Substitutions in an antibody Fv modeled against a Prauserella repeat protein

The target is a putative repeat protein of the TIGR04042 family from Prauserella, or possibly one domain of it.

Target sequence: MPEVYFHVRWPDGVSRRFYSPSTVIEEHLRTGGRYRIGDFLERTRAALVVASERVAAVHGFPCGRAAATVVALDDLATDLPADAAVLVERFDR

Starting Fv, with heavy (H:) and light (L:) chains each numbered sequentially and prefixes reserved for binder residues: VH: QVQLVQSGAEVKKPGASVKVSCKASGFKVNSGYTHWVRQAPGQRLEWMGWIYILFSPMIYDAKFQGRVTITRDTSASTAYMELSSLRSEDTAVYYCARRRDLNGSLSVWGQGTLVTVSS VL: DIVMTQSPDSLAVSLGERATINCKSSQSLFDRLSGKIKLAWYQQKPGQPPKLLIYWASTRASGVPDRFSGSGSGTDFTLTISSLQAEDVAVYYCKQRSNGHTFGGGTKVEIK

Folding the sequences together gives this model.
């Protein structure tokens, strides 16, 4: 299962790079997509749960890095106003 | 309304394990983090770890790594905290807690579960 | 790791008088992304779970009386009870969530 990284620009103007253990994230987010923070978290959580389940099916244990990505995204999103938005800039492998 | 209800008090011997349950009800979205906090008699509150209710594995404080296992039953909206190899210093009240808002602060707490570890 | 230091350890205040509780963090709790200070204050009465009083250093939680106020920025924070009531006898904790989660040592407030 090919790993992928996605780059997201946050309301502070800083771009941050995040890990996904599979390309499922590309089914939920699009390059150049701008998402409200709540929608973004919903999409990324959905994708990373699926990605972690696929890793568990192959390796017999869930992906700790997928969980770390969810935590990092939730931490950054905590305390942001409901209308805050992020920009998905690109994916790399 | 929103509440967290914990399982009852436990008395354990050193070396045993304990598993405390925390059932969530009244939350609009049953997807969030359940935090575990303990308090030994006369001591400060001590954060132990959390679980994202839709996701496994979870994050623990390094102090408890290797002895604590936090799990969930999503269908029952219940989180569990299991602490193994109990010692007398693990005697404490164990709380579960969740945030209600996006402000990140723990606004909803369970009633607490006293775990007593004695010979 | 962020160290949280509260002072005093205990405080005796006459009914109707002002109580002042201090909390100091070893690092700034300001979050540049959100513009919020990741500090909260909790009240704990004997046999009860903690109750959230203040979040974002100075914002009162729902249902918390106006006599409770929080202030401070950077690393130095204060919880003030402007006119102590009998029901305010409790232990008060500050808590940071800027890096990990850390409670202060607590301040016991008693009636003088």
């Amino acid at each position: 299962m090919p790993e992928v990284y996605f780059h997201v620009r946050w309301p502070d103007g800083v771009s941050r790079r995040f890990y996904s253990p599979s390309t499922v994230i590309e089914e939920h987010l699009r390059t150049g997509g701008r998402y409200r923070i709540g929608d973004f978290l919903e999409r990324t959580r959905a994708a990373l749960v699926v990605a972690s389940e696929r890793v568990a099916a192959v390796h017999g244990f869930p992906c700790g890095r997928a969980a770390a990505t969810v935590v990092a995204l939730d931490d950054l999103a905590t305390d942001l106003p409901a209308d805050a938005a992020v920009l998905v800039e690109r994916f790399d492998r | 309304q929103v509440q967290l209800v914990q399982s009852g008090a436990e008395v354990k011997k050193p070396g045993a394990s304990v598993k405390v349950s925390c059932k969530a009800s009244g939350f609009k979205v049953n997807s969030g983090y359940t935090h575990w906090v303990r308090q030994a008699p006369g001591q400060r509150l001590e954060w132990m770890g959390w679980i994202y209710i839709l996701f496994s594995p979870m994050i623990y404080d390094a102090k408890f790594q290797g002895r604590v296992t936090i799990t969930r039953d999503t269908s029952a909206s219940t989180a569990y905290m299991e602490l193994s190899s109990l010692r007398s210093e693990d005697t404490a009240v164990y709380y579960c807690a969740r945030r209600r808002d996006l402000n990140g602060s723990l606004s909803v707490w369970g009633q607490g579960t006293l775990v007593t570890v004695s010979s | 790791d962020i160290v949280m230091t509260q002072s005093p350890d205990s405080l005796a205040v006459s009914l109707g008088e002002r109580a002042t509780i201090n909390c100091k963090s070893s690092q700034s709790l300001f979050d540049r992304l959100s513009g919020k200070i990741k500090l909260a204050w909790y009240q704990q009465k004997p046999g009860q779970p903690p109750k959230l009083l203040i979040y974002w250093a100075s914002t009162r939680a729902s249902g918390v009386p106006d006599r409770f106020s929080g202030s401070g920025s950077g690393t130095d924070f204060t919880l003030t009870i402007s006119s102590l009531q009998a029901e305010d006898v409790a232990v008060y904790y500050c808590k940071q969530r800027s890096n990990g989660h850390t409670f202060g040592g607590g301040t016991k407030v008693e009636i003088k």

All structures and outcomes here are computed rather than measured, so every statement about binding is a prediction.

The first variant, L:K38N, ranks far worse than the starting design, which remains the reference, the best design so far. In CDR-L1, L:K38 only grazes the target's D75 and D79. With asparagine the complex cannot be modeled reliably, so there are no new contacts to read. A plausible inference is that positive charge near these aspartates matters even without close contact.

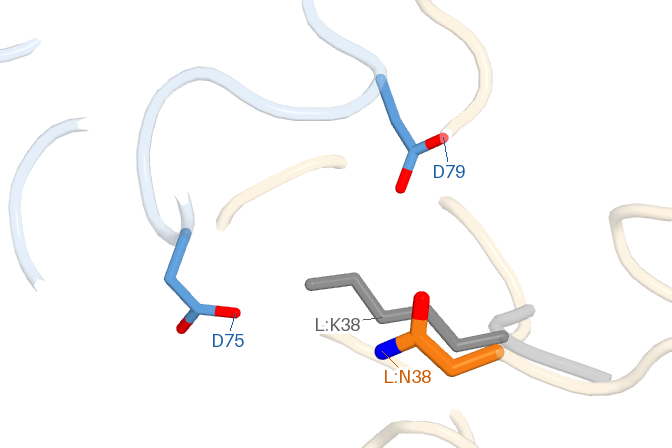
L:K38N laid onto the earlier design's pose near D75 and D79, with the old side chain gray, the new one orange and target residues blue. Each close-up shows one of several predicted models, with close polar atoms joined by dashes; the text goes by what most predictions agree on, which may be fewer bonds.

H:F55W/L:L33F brings a large predicted loss. H:F55, in CDR-H2, lies against a mostly nonpolar helical patch of L48, V49, S52, A66, A67 and V70, while L:L33, in CDR-L1, rests on W10, P11, D12, L76 and L80. The variant has no dependable binding geometry. Either larger ring might crowd its site, but their effects cannot be separated.

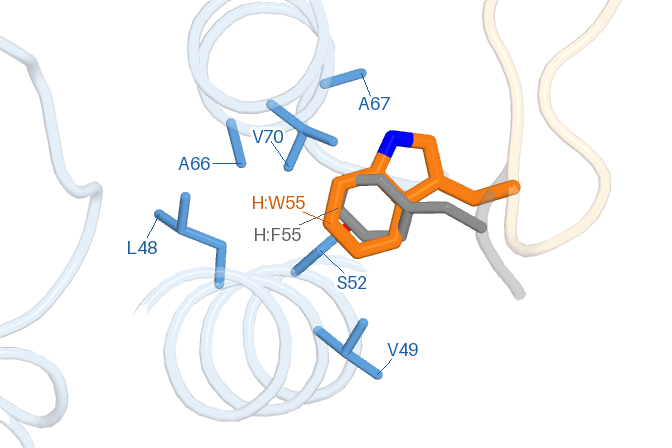
H:F55W with target residues L48, V49, S52, A66, A67 and V70.

H:L102F is predicted to bind better and becomes the reference. The leucine, in CDR-H3, makes a backbone-to-backbone hydrogen bond with the target's loop residue D79. Phenylalanine keeps that bond and also reaches L41 on a target helix. The gain probably comes from covering more nonpolar surface without disturbing the backbone pairing.

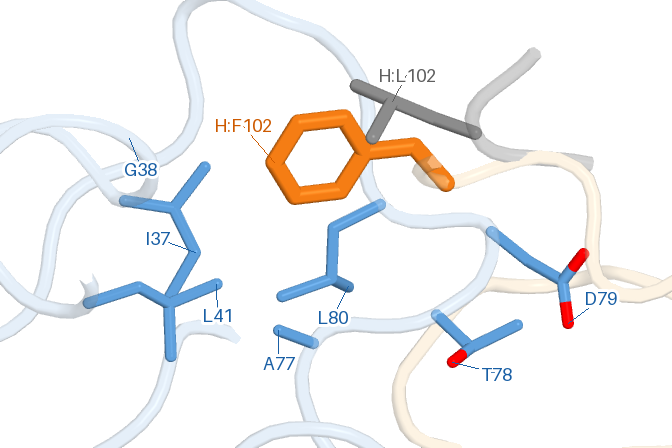
H:L102F with target residues including L41 and D79.

With H:S56K/H:R99K, the ranking is essentially unchanged, and the reference stays. Neither serine nor lysine at H:56 engages the target consistently. In this reference H:R99, in CDR-H3, only brushes D74 and T78, and lysine brushes just T78. Exchanging one positive side chain for another seems to cost little while its contacts are so light.

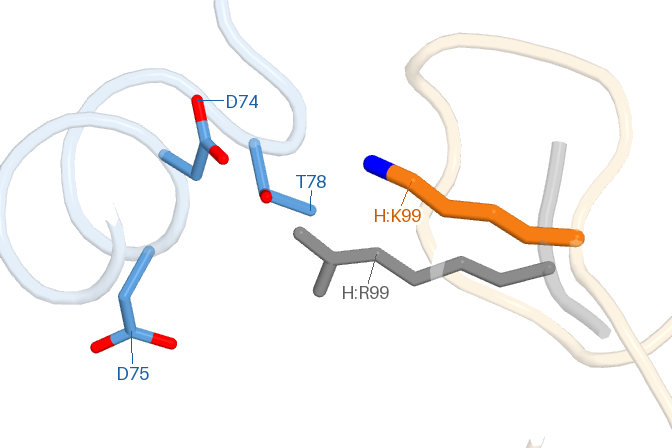
H:R99K with target residues D74, D75 and T78.

L:S34F/L:R97S ranks far worse. Both original residues meet D79: L:S34 sits against it from CDR-L1, and L:R97 forms a salt bridge with it from CDR-L3. No trustworthy complex emerges for the variant. Losing the aspartate's charge partner and placing a bulky ring beside it are both plausible causes.

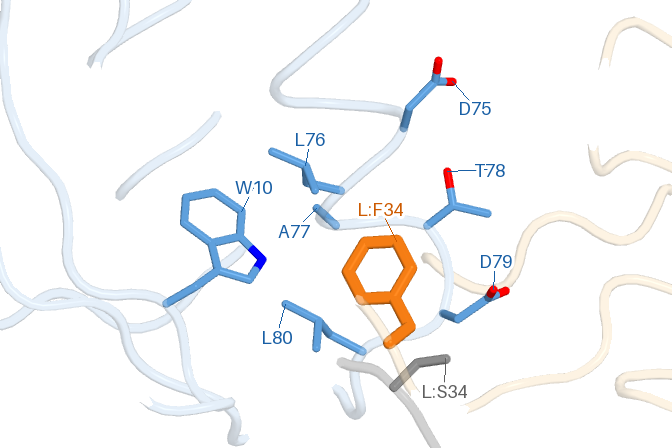
L:S34F with target residues including D79 and L80.

L:L33T gives a predicted loss. The leucine's contacts with W10, P11, D12, L76 and L80 disappear, and threonine hydrogen-bonds to R16 instead. Elsewhere, H:R99 comes close to the like-charged R45. The new polar bond apparently does not repay the loss of a hydrophobic side chain fitted against tryptophan and leucines.

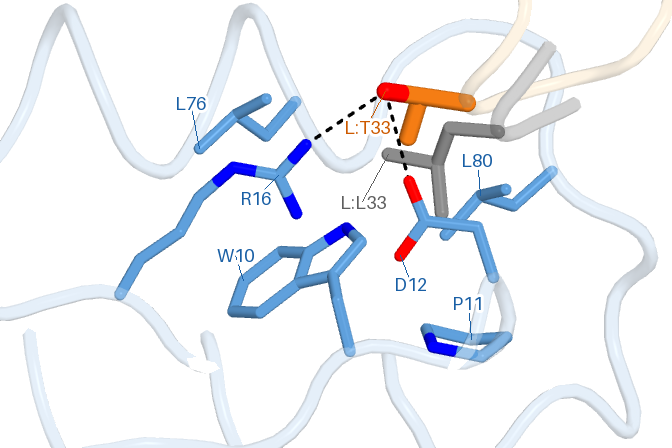
L:L33T with target residues including W10, R16, L76 and L80.

H:S31E/H:P57V yields a predicted gain, and both substitutions enter the reference. Position H:31, in CDR-H1, has no consistent target contact before or after. In CDR-H2, H:P57 touches A67, whereas valine touches both A67 and V71, a good match between small nonpolar groups. H:Y52 also gains contact with V71, and H:R99 forms a salt bridge with D74. Valine is the more visible contributor, but neither substitution is tested alone.

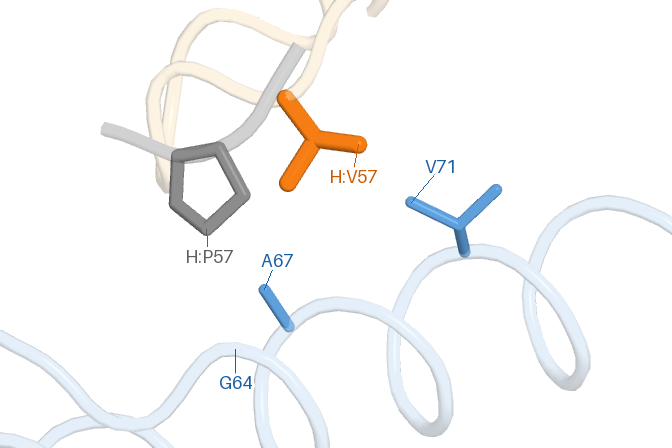
H:P57V with target residues G64, A67 and V71.

L:K38R/L:S98A ranks better and is carried forward as the reference. Where lysine only grazes D79, arginine forms a salt bridge with it and a hydrogen bond to the backbone of T78. Its broad guanidinium group suits this double role. Position L:98, in CDR-L3, stays out of regular contact, although an indirect effect is possible.

The heavy chain adjusts as well. H:E31 now lies against R45, H:F102 reaches I37, and H:Y52 gains a hydrogen bond to D74 while H:Y33 loses its own. The gain belongs to the pair and may include these distant changes.

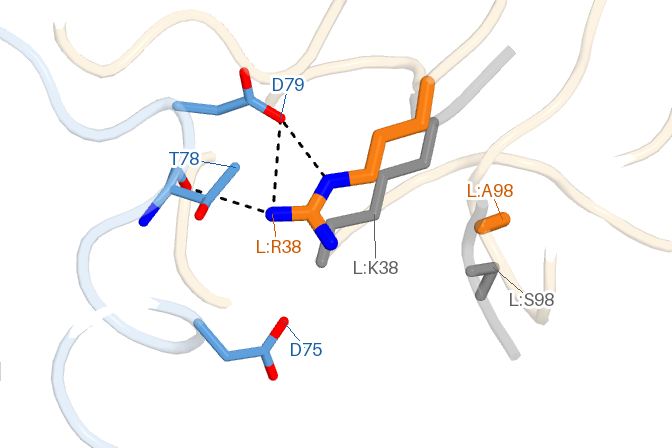
L:K38R/L:S98A with target residues D75, T78 and D79.

H:G104E/L:R38K is predicted to bind much worse. H:G104, in CDR-H3, hydrogen-bonds to D79 through its backbone, and glutamate there makes no lasting contact. Lysine at L:38 keeps the D79 salt bridge but drops the bond to T78. H:E31 also loses its contact and salt bridge with R45, and H:F102 leaves G38. Since earlier references carry lysine, adding bulk and negative charge near D79 is a natural suspect, but the reversal may contribute too.

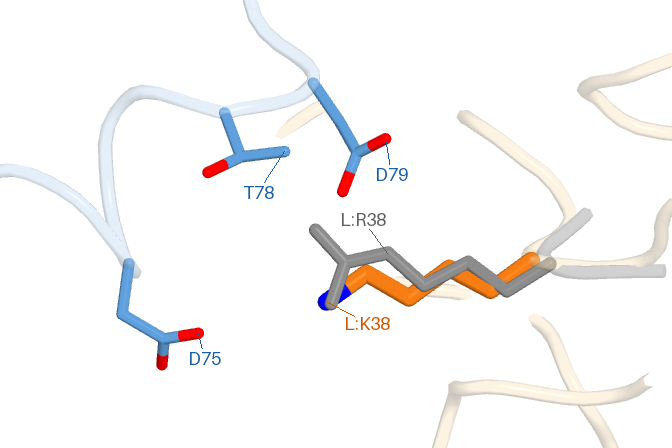
L:R38K with target residues D75, T78 and D79.

For H:R99D, the predicted loss is large. In the current reference, H:R99 forms a salt bridge with D74 and a hydrogen bond to T78. The aspartate variant cannot be placed on the target with confidence. A short acidic side chain would likely forfeit these bonds and repel D74. Together with the earlier tolerance of lysine, this suggests that positive charge matters here.

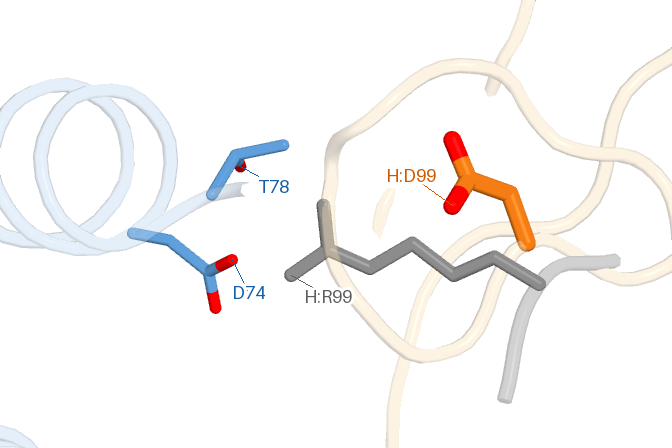
H:R99D laid onto the earlier design's pose, with target residues D74 and T78.

H:Y52N/L:S34A falls far below the reference, ranking much worse. H:Y52, in CDR-H2, hydrogen-bonds to R45 and D74 and lies against V70, V71 and D74. Asparagine just skims V70 and D74, while alanine at L:34 preserves the contact with D79. H:E31 loses R45 and H:F102 loses I37. New contacts from H:Y33 to D74, H:W50 to V71 and L:R38 to the D75 backbone do not make up the difference. The contacts point toward the missing tyrosine, whose ring and hydroxyl suit this mixed surface, though the pairing leaves that unproven.

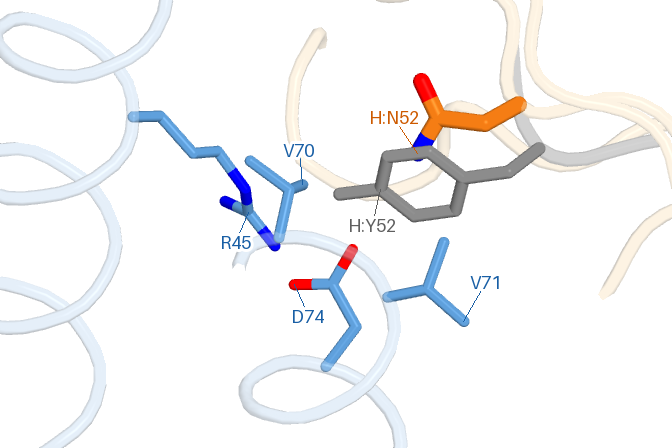
H:Y52N with target residues R45, V70, V71 and D74.

H:Y33K/H:F102L ranks about level with the reference and is not adopted. In CDR-H1, H:Y33 rests against D74, whereas lysine forms a salt bridge with D75. Leucine at H:102 keeps the backbone bond to D79 but gives up phenylalanine's contacts with I37, G38, L41 and A77, and H:Y52 loses its bond to D74. Because phenylalanine alone ranked better than leucine earlier, the new salt bridge may be offsetting a loss.

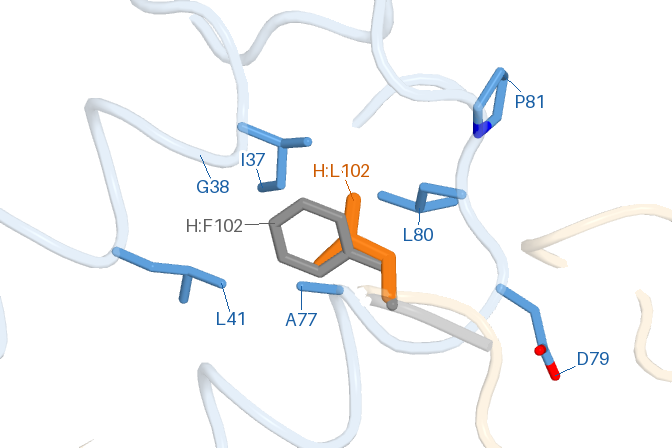
H:F102L with target residues including I37, G38, L41, A77 and D79.

H:F55M is predicted to bind worse. Phenylalanine covers V49, S52, A67 and V70, and methionine covers a similar set, with A66 in place of S52. H:Y33 gains a bond to D74 and H:W50 touches V71, but H:Y52 loses its hold on D74 and H:E31 no longer lies against R45. The local contacts explain little. A rigid ring may seat this loop better than a flexible chain does.

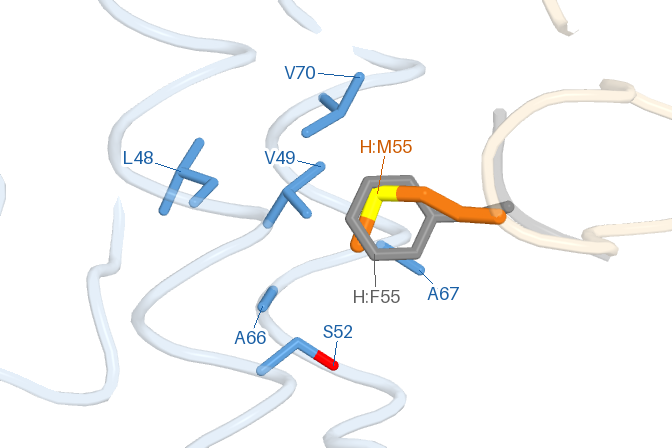
H:F55M with target residues including V49, S52, A66, A67 and V70.

H:R99D/L:R38E ranks much worse. It replaces the arginines that bridge to D74 and D79, both also bonded to T78, with acidic residues, and the modeled binding arrangement becomes unreliable. Repulsion is a likely reason. However, H:R99D alone already causes a large predicted loss, so this says little about L:R38E itself.

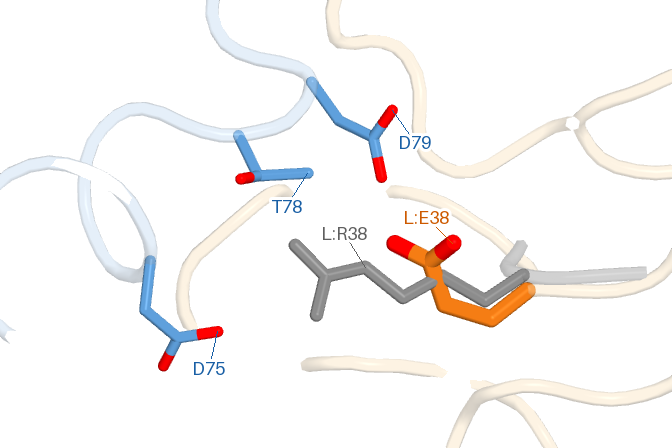
L:R38E laid onto the earlier design's pose, with target residues D75, T78 and D79.

H:R99K/L:L33Y produces a large predicted loss. Lysine retains neither of the arginine's bonds to D74 and T78. Tyrosine leaves the leucine's site on W10, D12, L76 and L80 and lies against R16. H:F102 also loses G38 and L41, and L:K36 loses its bond to the D79 backbone. Every variant replacing L:L33 ranks worse, which casts suspicion on the tyrosine. Yet lysine may also cost more than before, now that H:R99 is well engaged.

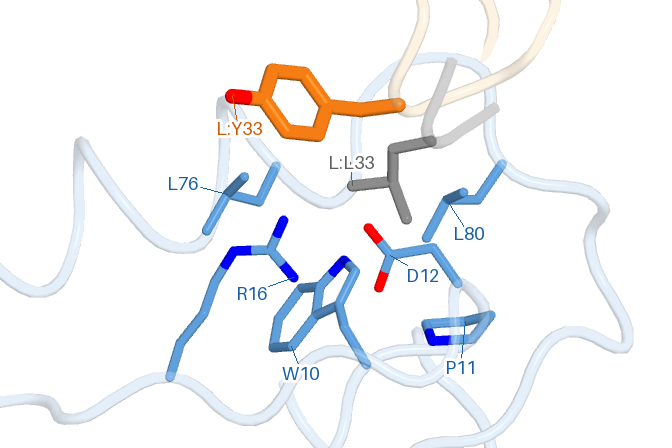
L:L33Y with target residues including W10, R16, L76 and L80.

The best design overall carries H:S31E/H:P57V/H:L102F/L:K38R/L:S98A. It ranks far better than the start, and its interface is modeled with confidence.

Final sequence: VH: QVQLVQSGAEVKKPGASVKVSCKASGFKVNEGYTHWVRQAPGQRLEWMGWIYILFSVMIYDAKFQGRVTITRDTSASTAYMELSSLRSEDTAVYYCARRRDFNGSLSVWGQGTLVTVSS VL: DIVMTQSPDSLAVSLGERATINCKSSQSLFDRLSGKIRLAWYQQKPGQPPKLLIYWASTRASGVPDRFSGSGSGTDFTLTISSLQAEDVAVYYCKQRANGHTFGGGTKVEIK

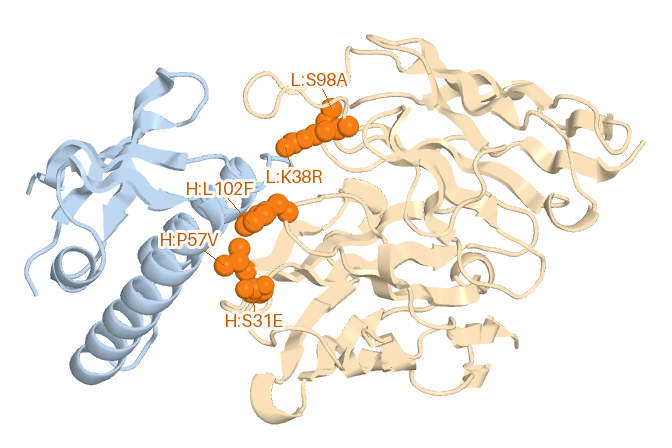
The whole final complex, with the target pale blue, the binder pale orange and side chains that differ from the start shown as orange spheres.

The predictions favor a binder that surrounds the target's D79 loop with positive charge and hydrogen bonds. L:R38 and L:R97 supply salt bridges, L:K36 and L:W56 add hydrogen bonds, and the backbones of H:F102 and H:G104 bond to the same residue. A small side chain at L:34 and glycine at H:104 appear the safer choices. Nearby, arginine at H:99 serves D74 and T78. Charge preference is local, since acidic H:E31 pairs with R45 while H:K28 pairs with E42.

On the nonpolar surfaces, the predictions favor fit over size alone. They prefer phenylalanine at H:102 against I37 and L41, phenylalanine at H:55 against V49, A67 and V70, and leucine at L:33 against W10, L76 and L80. Valine at H:57 suits V71, and tyrosine at H:52 covers V70 and V71 while bonding to R45 and D74. They argue against acidic residues facing the D74 to D79 stretch, loss of positive charge there, and polar replacement of L:L33. Larger rings at L:33, L:34 and H:55 and a shorter side chain at H:52 also look unfavorable, though that evidence comes only from paired substitutions.